# Tuning a nanobody against ClpS

The target was ClpS, the ATP-dependent Clp protease adapter protein, from Oscillatoriales.

Target sequence: MSVETLEKRSTVRKLAPRYRVLLHNDEFNSMEYVVQTLMQTIPSLTQPQAVSIMMEAHTNGIALVIICAQEHAEFYCETLKNHGLTSTIEPDE

Starting nanobody, numbered sequentially: QVQLQESGGGLVQAGGSLRLSCAASGSTSGIIKSGWYRQAPGKEREFVAAIYSDGSTGYADSVKGRFTISRDNAKNTVYLQMNSLKPEDTAVYYCAVGELRGIITTYWGQGTQVTVSS

Structure prediction before any mutation:
Amino acid sequence: MSVETLEKRSTVRKLAPRYRVLLHNDEFNSMEYVVQTLMQTIPSLTQPQAVSIMMEAHTNGIALVIICAQEHAEFYCETLKNHGLTSTIEPDE
Amino acid sequence: QVQLQESGGGLVQAGGSLRLSCAASGSTSGIIKSGWYRQAPGKEREFVAAIYSDGSTGYADSVKGRFTISRDNAKNTVYLQMNSLKPEDTAVYYCAVGELRGIITTYWGQGTQVTVSS
């Protein structure tokens, strides 16, 4: 570990605020469409992850998609909405 | 509760235009999404267009550039302008709104028929 790394740990890394991207179940879209759209919008999601997110939204009404920097969260949320999915963001407490 | 009244459907020749309207009444303050979906005979209902409370819009790929969704907040009415219509656009068009209170509750209109003749 470098000295620089230790200094950063001692300040509790004041990173840029992170945001949660949420997917809401809205009964409008088929399960297959939701999975496909998640994967197209967020390239880091694997198919099993996208299926799990879709199933959680279907079962519980809401699912966490990803936690990321604000600019990425806004982009993902907007892109999901552009494809007819229902998405919101909120600060990651 | 929310009540939805659709209008503007009909018969039109290919290449023509129609404008659908969806007037919302009742308790509308919690609506975060309003949109249009369609169902052709023998097919599943599919997304067409949506407008969100923050002004964002979304469209199905098959209608991008031809259809425009808009909203008149004073009238609680959402419009779908459909241009360059094709026979493949023939369907019953449904207005729907999503109200967010913890989870989404969906309200549907009765549907309006759009028929595009070749």
């Amino acid at each position: 570990m470098s000295v620089e790394t230790l200094e950063k740990r001692s300040t509790v890394r004041k990173l840029a605020p992170r945001y949660r991207v949420l997917l809401h179940n809205d009964e409008f879209n088929s399960m297959e469409y939701v999975v496909q759209t998640l994967m197209q919008t967020i390239p880091s999601l694997t198919q099993p992850q996208a299926v799990s997110i879709m199933m959680e939204a279907h079962t519980n009404g809401i699912a966490l998609v990803i936690i990321c920097a604000q600019e990425h969260a806004e982009f993902y949320c907007e892109t999901l909405k552009n494809h007819g999915l229902t998405s919101t963001i909120e600060p990651d407490e | 509760q929310v009540q939805l009244q659709e209008s503007g459907g009909g018969l039109v020749q290919a290449g023509g235009s129609l404008r659908l309207s969806c007037a919302a009444s009742g308790s509308t303050s919690g609506i975060i999404k309003s949109g249009w979906y369609r169902q052709a005979p023998g097919k599943e209902r599919e997304f067409v267009a949506a407008i969100y409370s923050d002004g964002s819009t979304g469209y199905a790929d098959s209608v991008k550039g031809r259809f425009t969704i808009s909203r008149d907040n004073a009238k609680n009415t959402v419009y779908l302008q459909m241009n360059s219509l094709k026979p493949e656009d023939t369907a019953v068009y449904y207005c729907a709104v999503g109200e967010l209170r913890g989870i989404i509750t969906t309200y549907w209109g009765q549907g309006t028929q759009v028929t595009v003749s070749s």

All structures and binding effects here were computed rather than measured.

## 1. Gly58Ser/Thr106Ser

Gly58Ser/Thr106Ser was predicted to diminish binding. Both positions had only grazed the target, and the serines, in CDR2 and CDR3, added hydrogen bonds to its backbone at Lys81 and Glu27. However, target Lys81 lost a salt bridge with binder Asp54 and a hydrogen bond with binder Tyr52, possibly outweighing the gains. The starting design remained the running best.

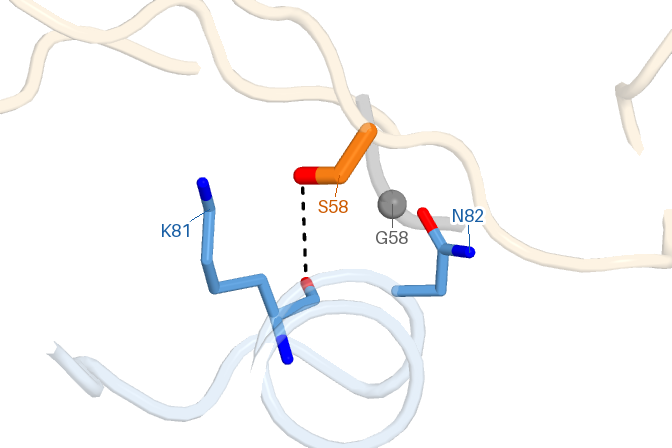
Gly58Ser beside target Lys81 and Asn82, with the old residue in gray, the new in orange and the target in blue. These views use one predicted model apiece and draw its polar contacts as dashes; only those that persist from model to model count as bonds in the text.

## 2. Tyr52Phe

Tyr52Phe, in CDR2, was predicted to boost binding and became the running best. The tyrosine had hydrogen-bonded to the target backbone at Lys81 and Leu85. Phenylalanine gave up those bonds but stayed against target Lys81 and also met Thr86, suggesting that this spot suited a nonpolar ring better than a hydroxyl.

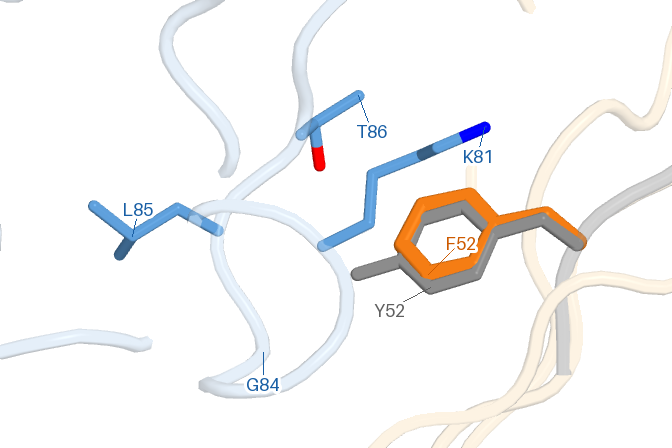
Tyr52Phe with target Lys81, Gly84, Leu85 and Thr86.

## 3. Thr105Glu

With Thr105Glu in CDR3, the complex was predicted to be more stable, and the change was kept. Neither residue made lasting contact with the target, so the effect was probably indirect. Binder Phe52 reached target Leu85, Ile103 met target Gly61, and the Ile104 backbone bonded to target Asn25, although binder Lys33 lost its salt bridge with target Asp26.

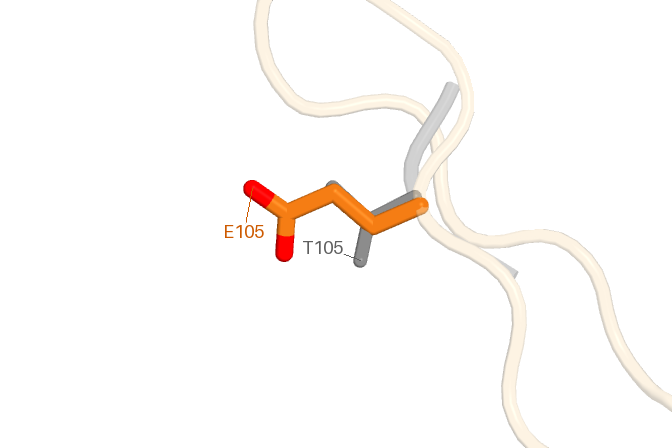
Thr105Glu, with no target residue close enough to be drawn.

## 4. Thr106Ile

Thr106Ile was predicted to destabilize the complex severely and was dropped. In the running best, this threonine hydrogen-bonded to target Glu27 and rested on Phe28. Isoleucine kept the ring contact but put a nonpolar group against the acidic Asp26 and Glu27. Binder Ile104 also lost its hold on target Asn25, so the extra bulk may have shifted CDR3.

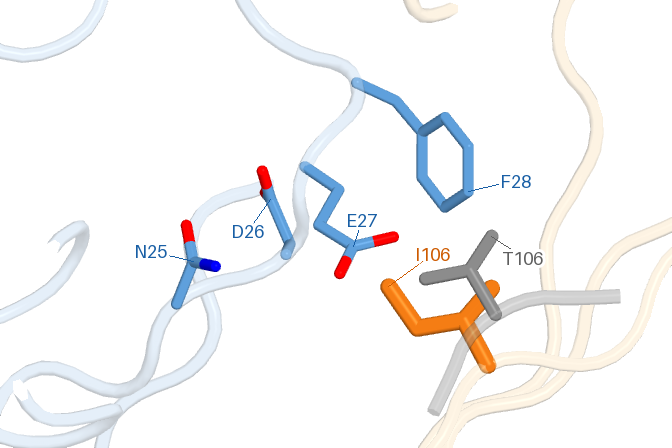
Thr106Ile with target Asn25, Asp26, Glu27 and Phe28.

## 5. Ile104Ser

Ile104Ser was predicted to diminish binding sharply and was discarded. The CDR3 isoleucine had lain against target His24 and Asn25, with its backbone bonded to Asn25. The serine variant could not be placed reliably on the target, suggesting that the loop needed this hydrophobic side chain as an anchor.

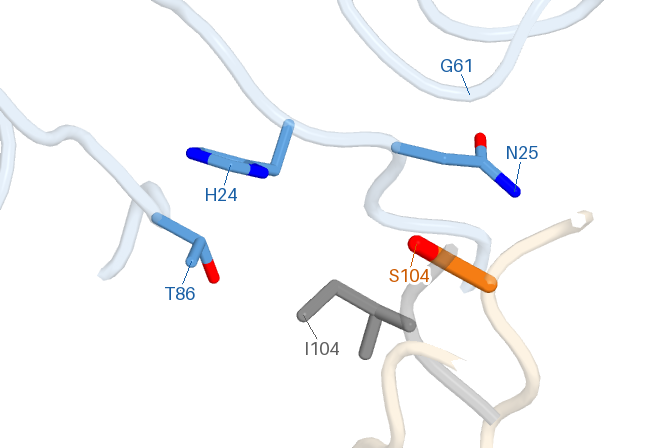
Ile104Ser with target His24, Asn25, Gly61 and Thr86.

## 6. Ser56Tyr

A large loss of predicted stability followed Ser56Tyr in CDR2, leaving the running best unchanged. Serine had hydrogen-bonded to Glu78 and Lys81 on a target helix, whereas tyrosine merely leaned on them. A small hydroxyl side chain apparently fitted this charged pair better than a bulky ring.

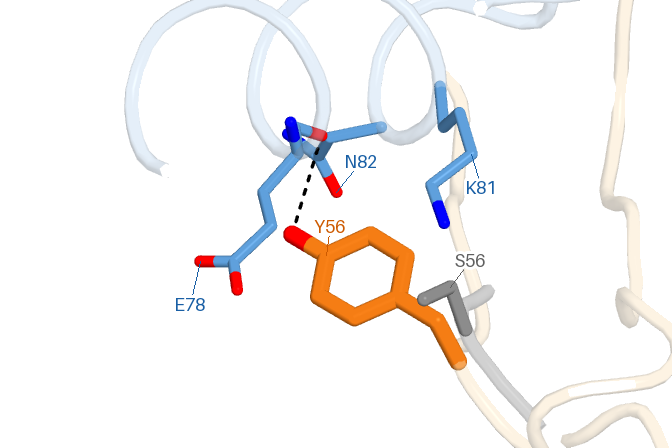
Ser56Tyr with target Glu78, Lys81 and Asn82.

## 7. Ile32Tyr

Ile32Tyr, in CDR1, was predicted to diminish binding and was set aside. Isoleucine had only brushed target Thr86, while tyrosine lay against Thr86 and Thr88 and bonded to the Ser87 backbone. The cost may have come elsewhere, since binder Phe52 left target Leu85 and binder Ile104 left target Asn25.

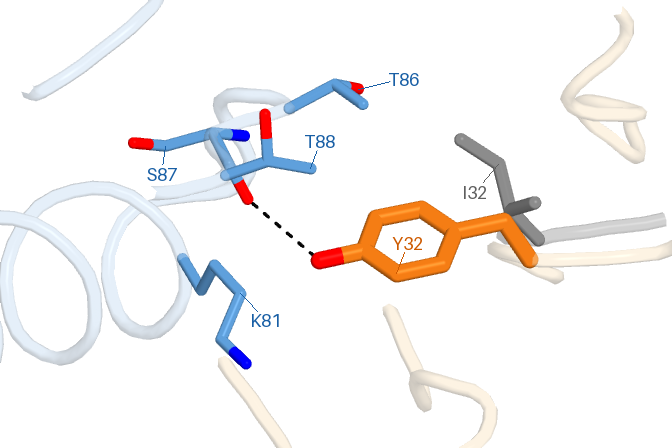
Ile32Tyr with target Lys81, Thr86, Ser87 and Thr88.

## 8. Ile103Asn

Ile103Asn was predicted to destabilize the complex and was not kept. Isoleucine had rested on target Gly61, but the polar asparagine only skimmed that residue, Asn25 and Asn60. Neighboring binder Ile104 also stopped nestling against target Asn25, hinting that a nonpolar residue here helped seat CDR3.

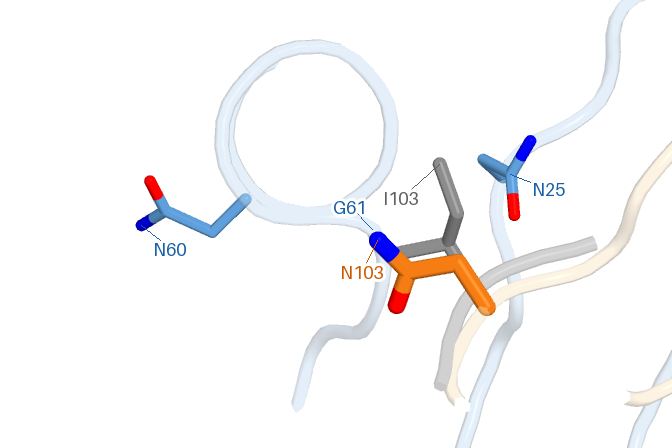
Ile103Asn with target Asn25, Asn60 and Gly61.

## 9. Ala96Gln

Predicted binding fell steeply with Ala96Gln, which was dropped. The alanine, at the base of CDR3, had touched target Phe28. No dependable binding arrangement emerged with glutamine, whose longer, polar side chain probably crowded the space for that ring.

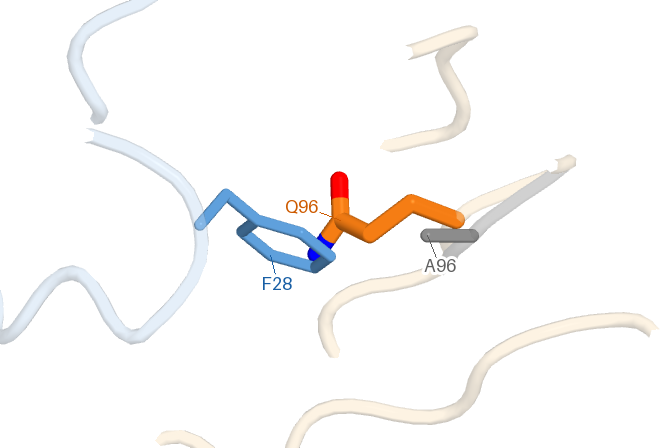
Ala96Gln laid onto the earlier design's pose, with target Phe28.

## 10. Thr57Leu/Leu100Phe

Thr57Leu/Leu100Phe was predicted to stabilize the complex and became the running best. Position 57 in CDR2 kept its backbone hydrogen bond to target Asn82, and position 100 in CDR3 still only grazed target His24. The contacts did not explain the gain, and neither change could be credited alone.

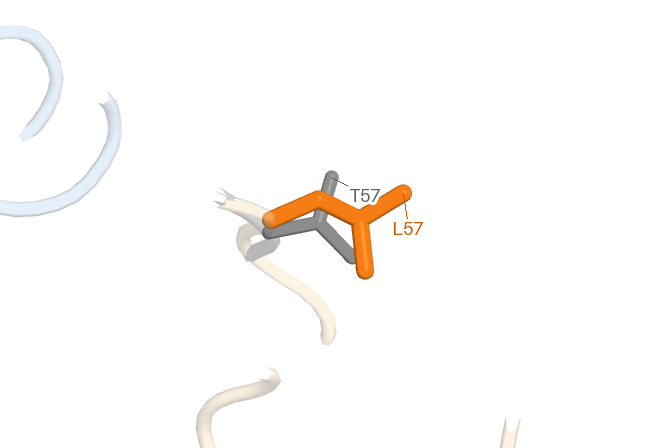
Thr57Leu, with no target residue close enough to be drawn.

## 11. Ser56Gln/Gly58Tyr

Ser56Gln/Gly58Tyr was predicted to diminish binding greatly and was discarded. Ser56 had bonded to target Glu78 and Lys81, while Gly58 lay lightly against target Lys81 and Asn82. The variant's position on the target was uncertain. Either larger side chain could have held CDR2 away from the helix.

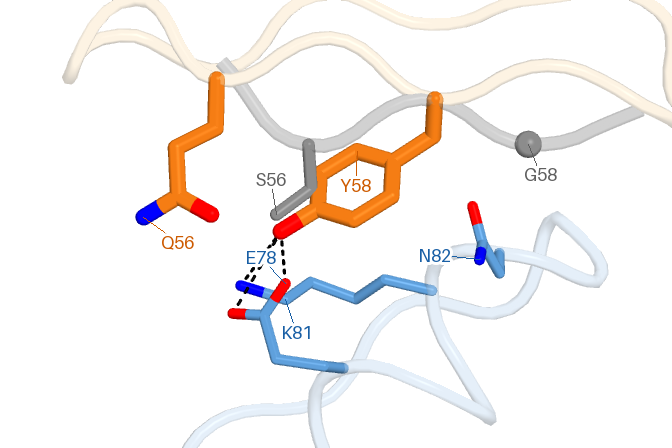
Ser56Gln/Gly58Tyr with target Glu78, Lys81 and Asn82.

## 12. Phe52Tyr

The reversion Phe52Tyr was predicted to destabilize the complex strongly, so phenylalanine stayed. Tyrosine regained its hydrogen bonds to the target backbone but gave up close packing with Leu85 and Thr86, and binder Ile104 slipped from target Asn25. As in variant 2, nonpolar contact seemed worth more here than those bonds.

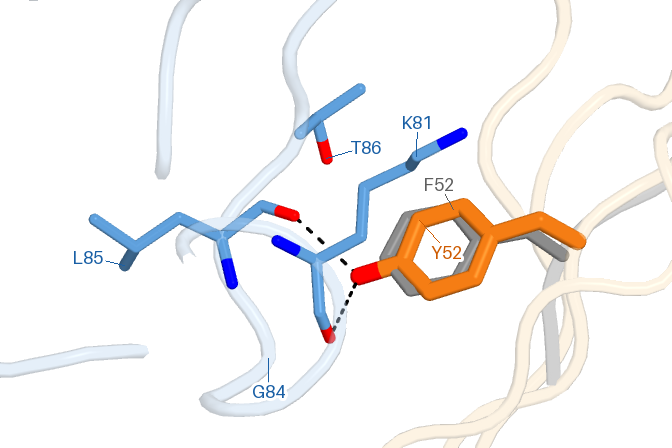
Phe52Tyr with target Lys81, Gly84, Leu85 and Thr86.

## 13. Lys33Arg/Ile103Phe

Lys33Arg/Ile103Phe was predicted to boost binding and was carried forward. In CDR1, arginine preserved lysine's hydrogen bonds to target Thr86 and the Gly84 backbone while also pressing against Phe28 and Thr86. Phe103 touched target Gly61 more lightly than isoleucine had. Binder Tyr37 gained a bond to target Asn29, and binder Ile104 reached target Phe28. Closer packing around that ring may have helped, but the changes were not tested separately.

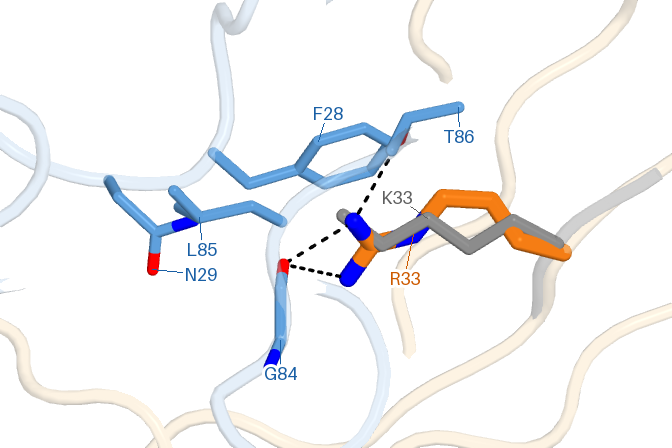
Lys33Arg with target Phe28, Asn29, Gly84, Leu85 and Thr86.

## 14. Arg33Phe

Arg33Phe was predicted to diminish binding drastically and was dropped, with no trustworthy placement on the target. A phenylalanine side chain cannot donate the hydrogen bonds that lysine and arginine had offered target Gly84 and Thr86, so this position probably needed a long, flexible donor.

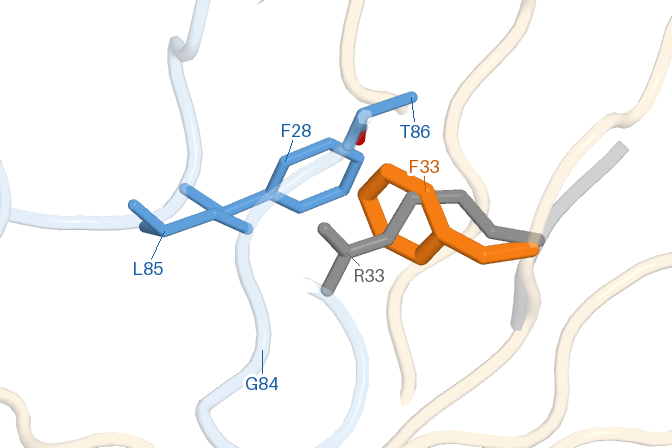
Arg33Phe laid onto the earlier design's pose, with target Phe28, Gly84, Leu85 and Thr86.

## 15. Ser56Asn/Phe103His

Ser56Asn/Phe103His was predicted to leave the complex far less stable and was not kept. Asn56 touched target Lys81 but lacked serine's hydrogen bonds, while His103 lost phenylalanine's light contact with target Asn25 and Gly61. Backbone bonds from binder Leu57 to target Asn82 and from binder Ile104 to target Asn25 also vanished. Either change could have been responsible.

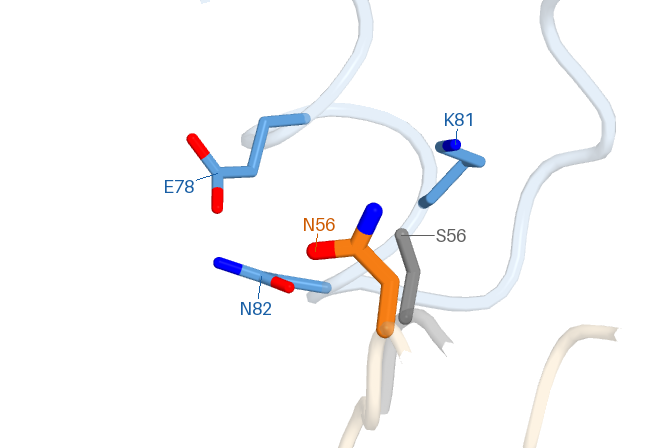
Ser56Asn with target Glu78, Lys81 and Asn82.

## 16. Asp54Glu/Leu57Ile

Asp54Glu/Leu57Ile, both in CDR2, left predicted binding essentially unchanged, and the running best stood. Glu54 preserved the salt bridge with target Lys81, though it brought its negative charge near target Glu78. Ile57 kept the backbone bond to target Asn82. Retaining these interactions may explain why the pair was tolerated.

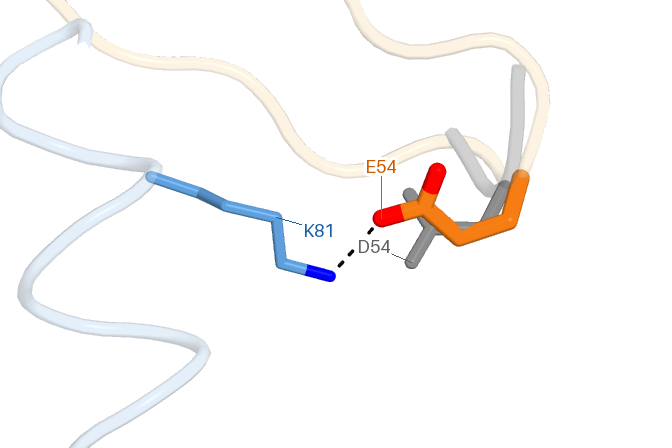
Asp54Glu with target Lys81.

## 17. Thr106Tyr

Thr106Tyr was predicted to diminish binding and was set aside. Threonine had rested on target Phe28, whereas tyrosine spread from Asn25 to Phe28 and bonded to the Asn25 backbone. Binder Ile104 lost its packing against both of those residues, suggesting again that bulk at position 106 displaced a more useful neighbor.

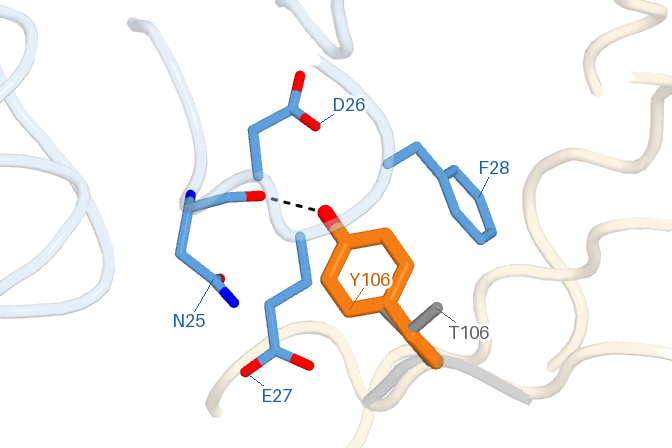
Thr106Tyr with target Asn25, Asp26, Glu27 and Phe28.

## 18. Phe52Leu/Ile104Glu

Phe52Leu/Ile104Glu was predicted to destabilize the complex greatly and was discarded. The nanobody adopted a different pose, with Leu52 against target Tyr33 instead of Lys81 and Leu85. Glu104 held none of isoleucine's contacts with target His24, Asn25, Phe28 and Thr86. Altering both hydrophobic anchors probably undid the original fit, though their separate effects were unknown.

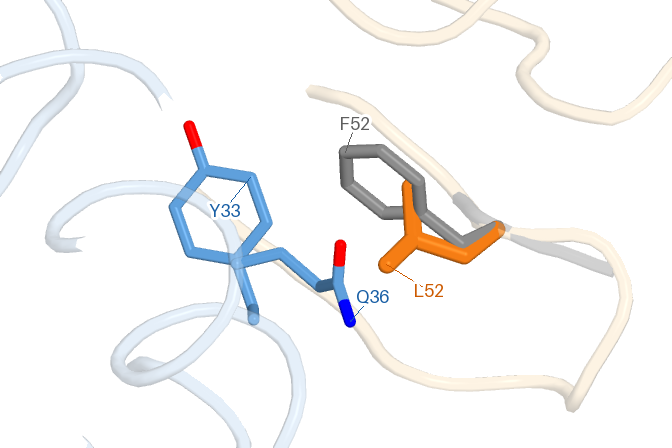
Phe52Leu with target Tyr33 and Gln36, the old binder laid onto the new pose.

## What this target wants

Variant 13 was the overall best, with a confidently modelled interface and far better predicted binding than the start. It carried Lys33Arg/Tyr52Phe/Thr57Leu/Leu100Phe/Ile103Phe/Thr105Glu.

Final sequence: QVQLQESGGGLVQAGGSLRLSCAASGSTSGIIRSGWYRQAPGKEREFVAAIFSDGSLGYADSVKGRFTISRDNAKNTVYLQMNSLKPEDTAVYYCAVGEFRGFIETYWGQGTQVTVSS

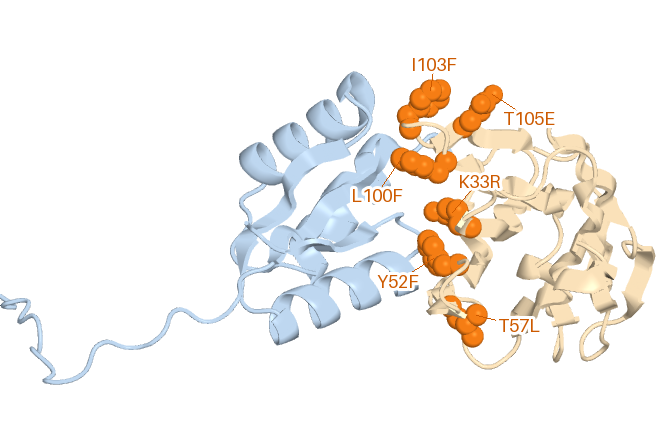
The final complex, with the target in pale blue, the binder in pale orange and side chains that differ from the start as orange spheres.

Around target Phe28, the predictions favored a close enclosure of binder Arg33, Ala96, Ile104 and Thr106, together with framework Tyr37 and Trp108. Position 96 did best small and position 106 as threonine. Position 104 called for a hydrophobic side chain that also covered target His24 and Asn25, preferably with a nonpolar neighbor at 103.

Along the target's stretch from Glu78 to Thr86, they favored a long hydrogen-bond donor at binder position 33, phenylalanine at 52, an acid at 54 and serine at 56. The backbones of binder residues 57 and 59 bonded to target Asn82, while framework Phe47 covered target His83 and Gly84. Away from direct contact, glutamate was preferred to threonine at binder position 105.

The predictions argued against extra bulk at binder positions 56, 96 and 106, polar replacements at 103 and 104, phenylalanine at 33 and a ring hydroxyl at 52. New hydrogen bonds were a poor bargain when they came at the expense of packing by Phe52 or Ile104.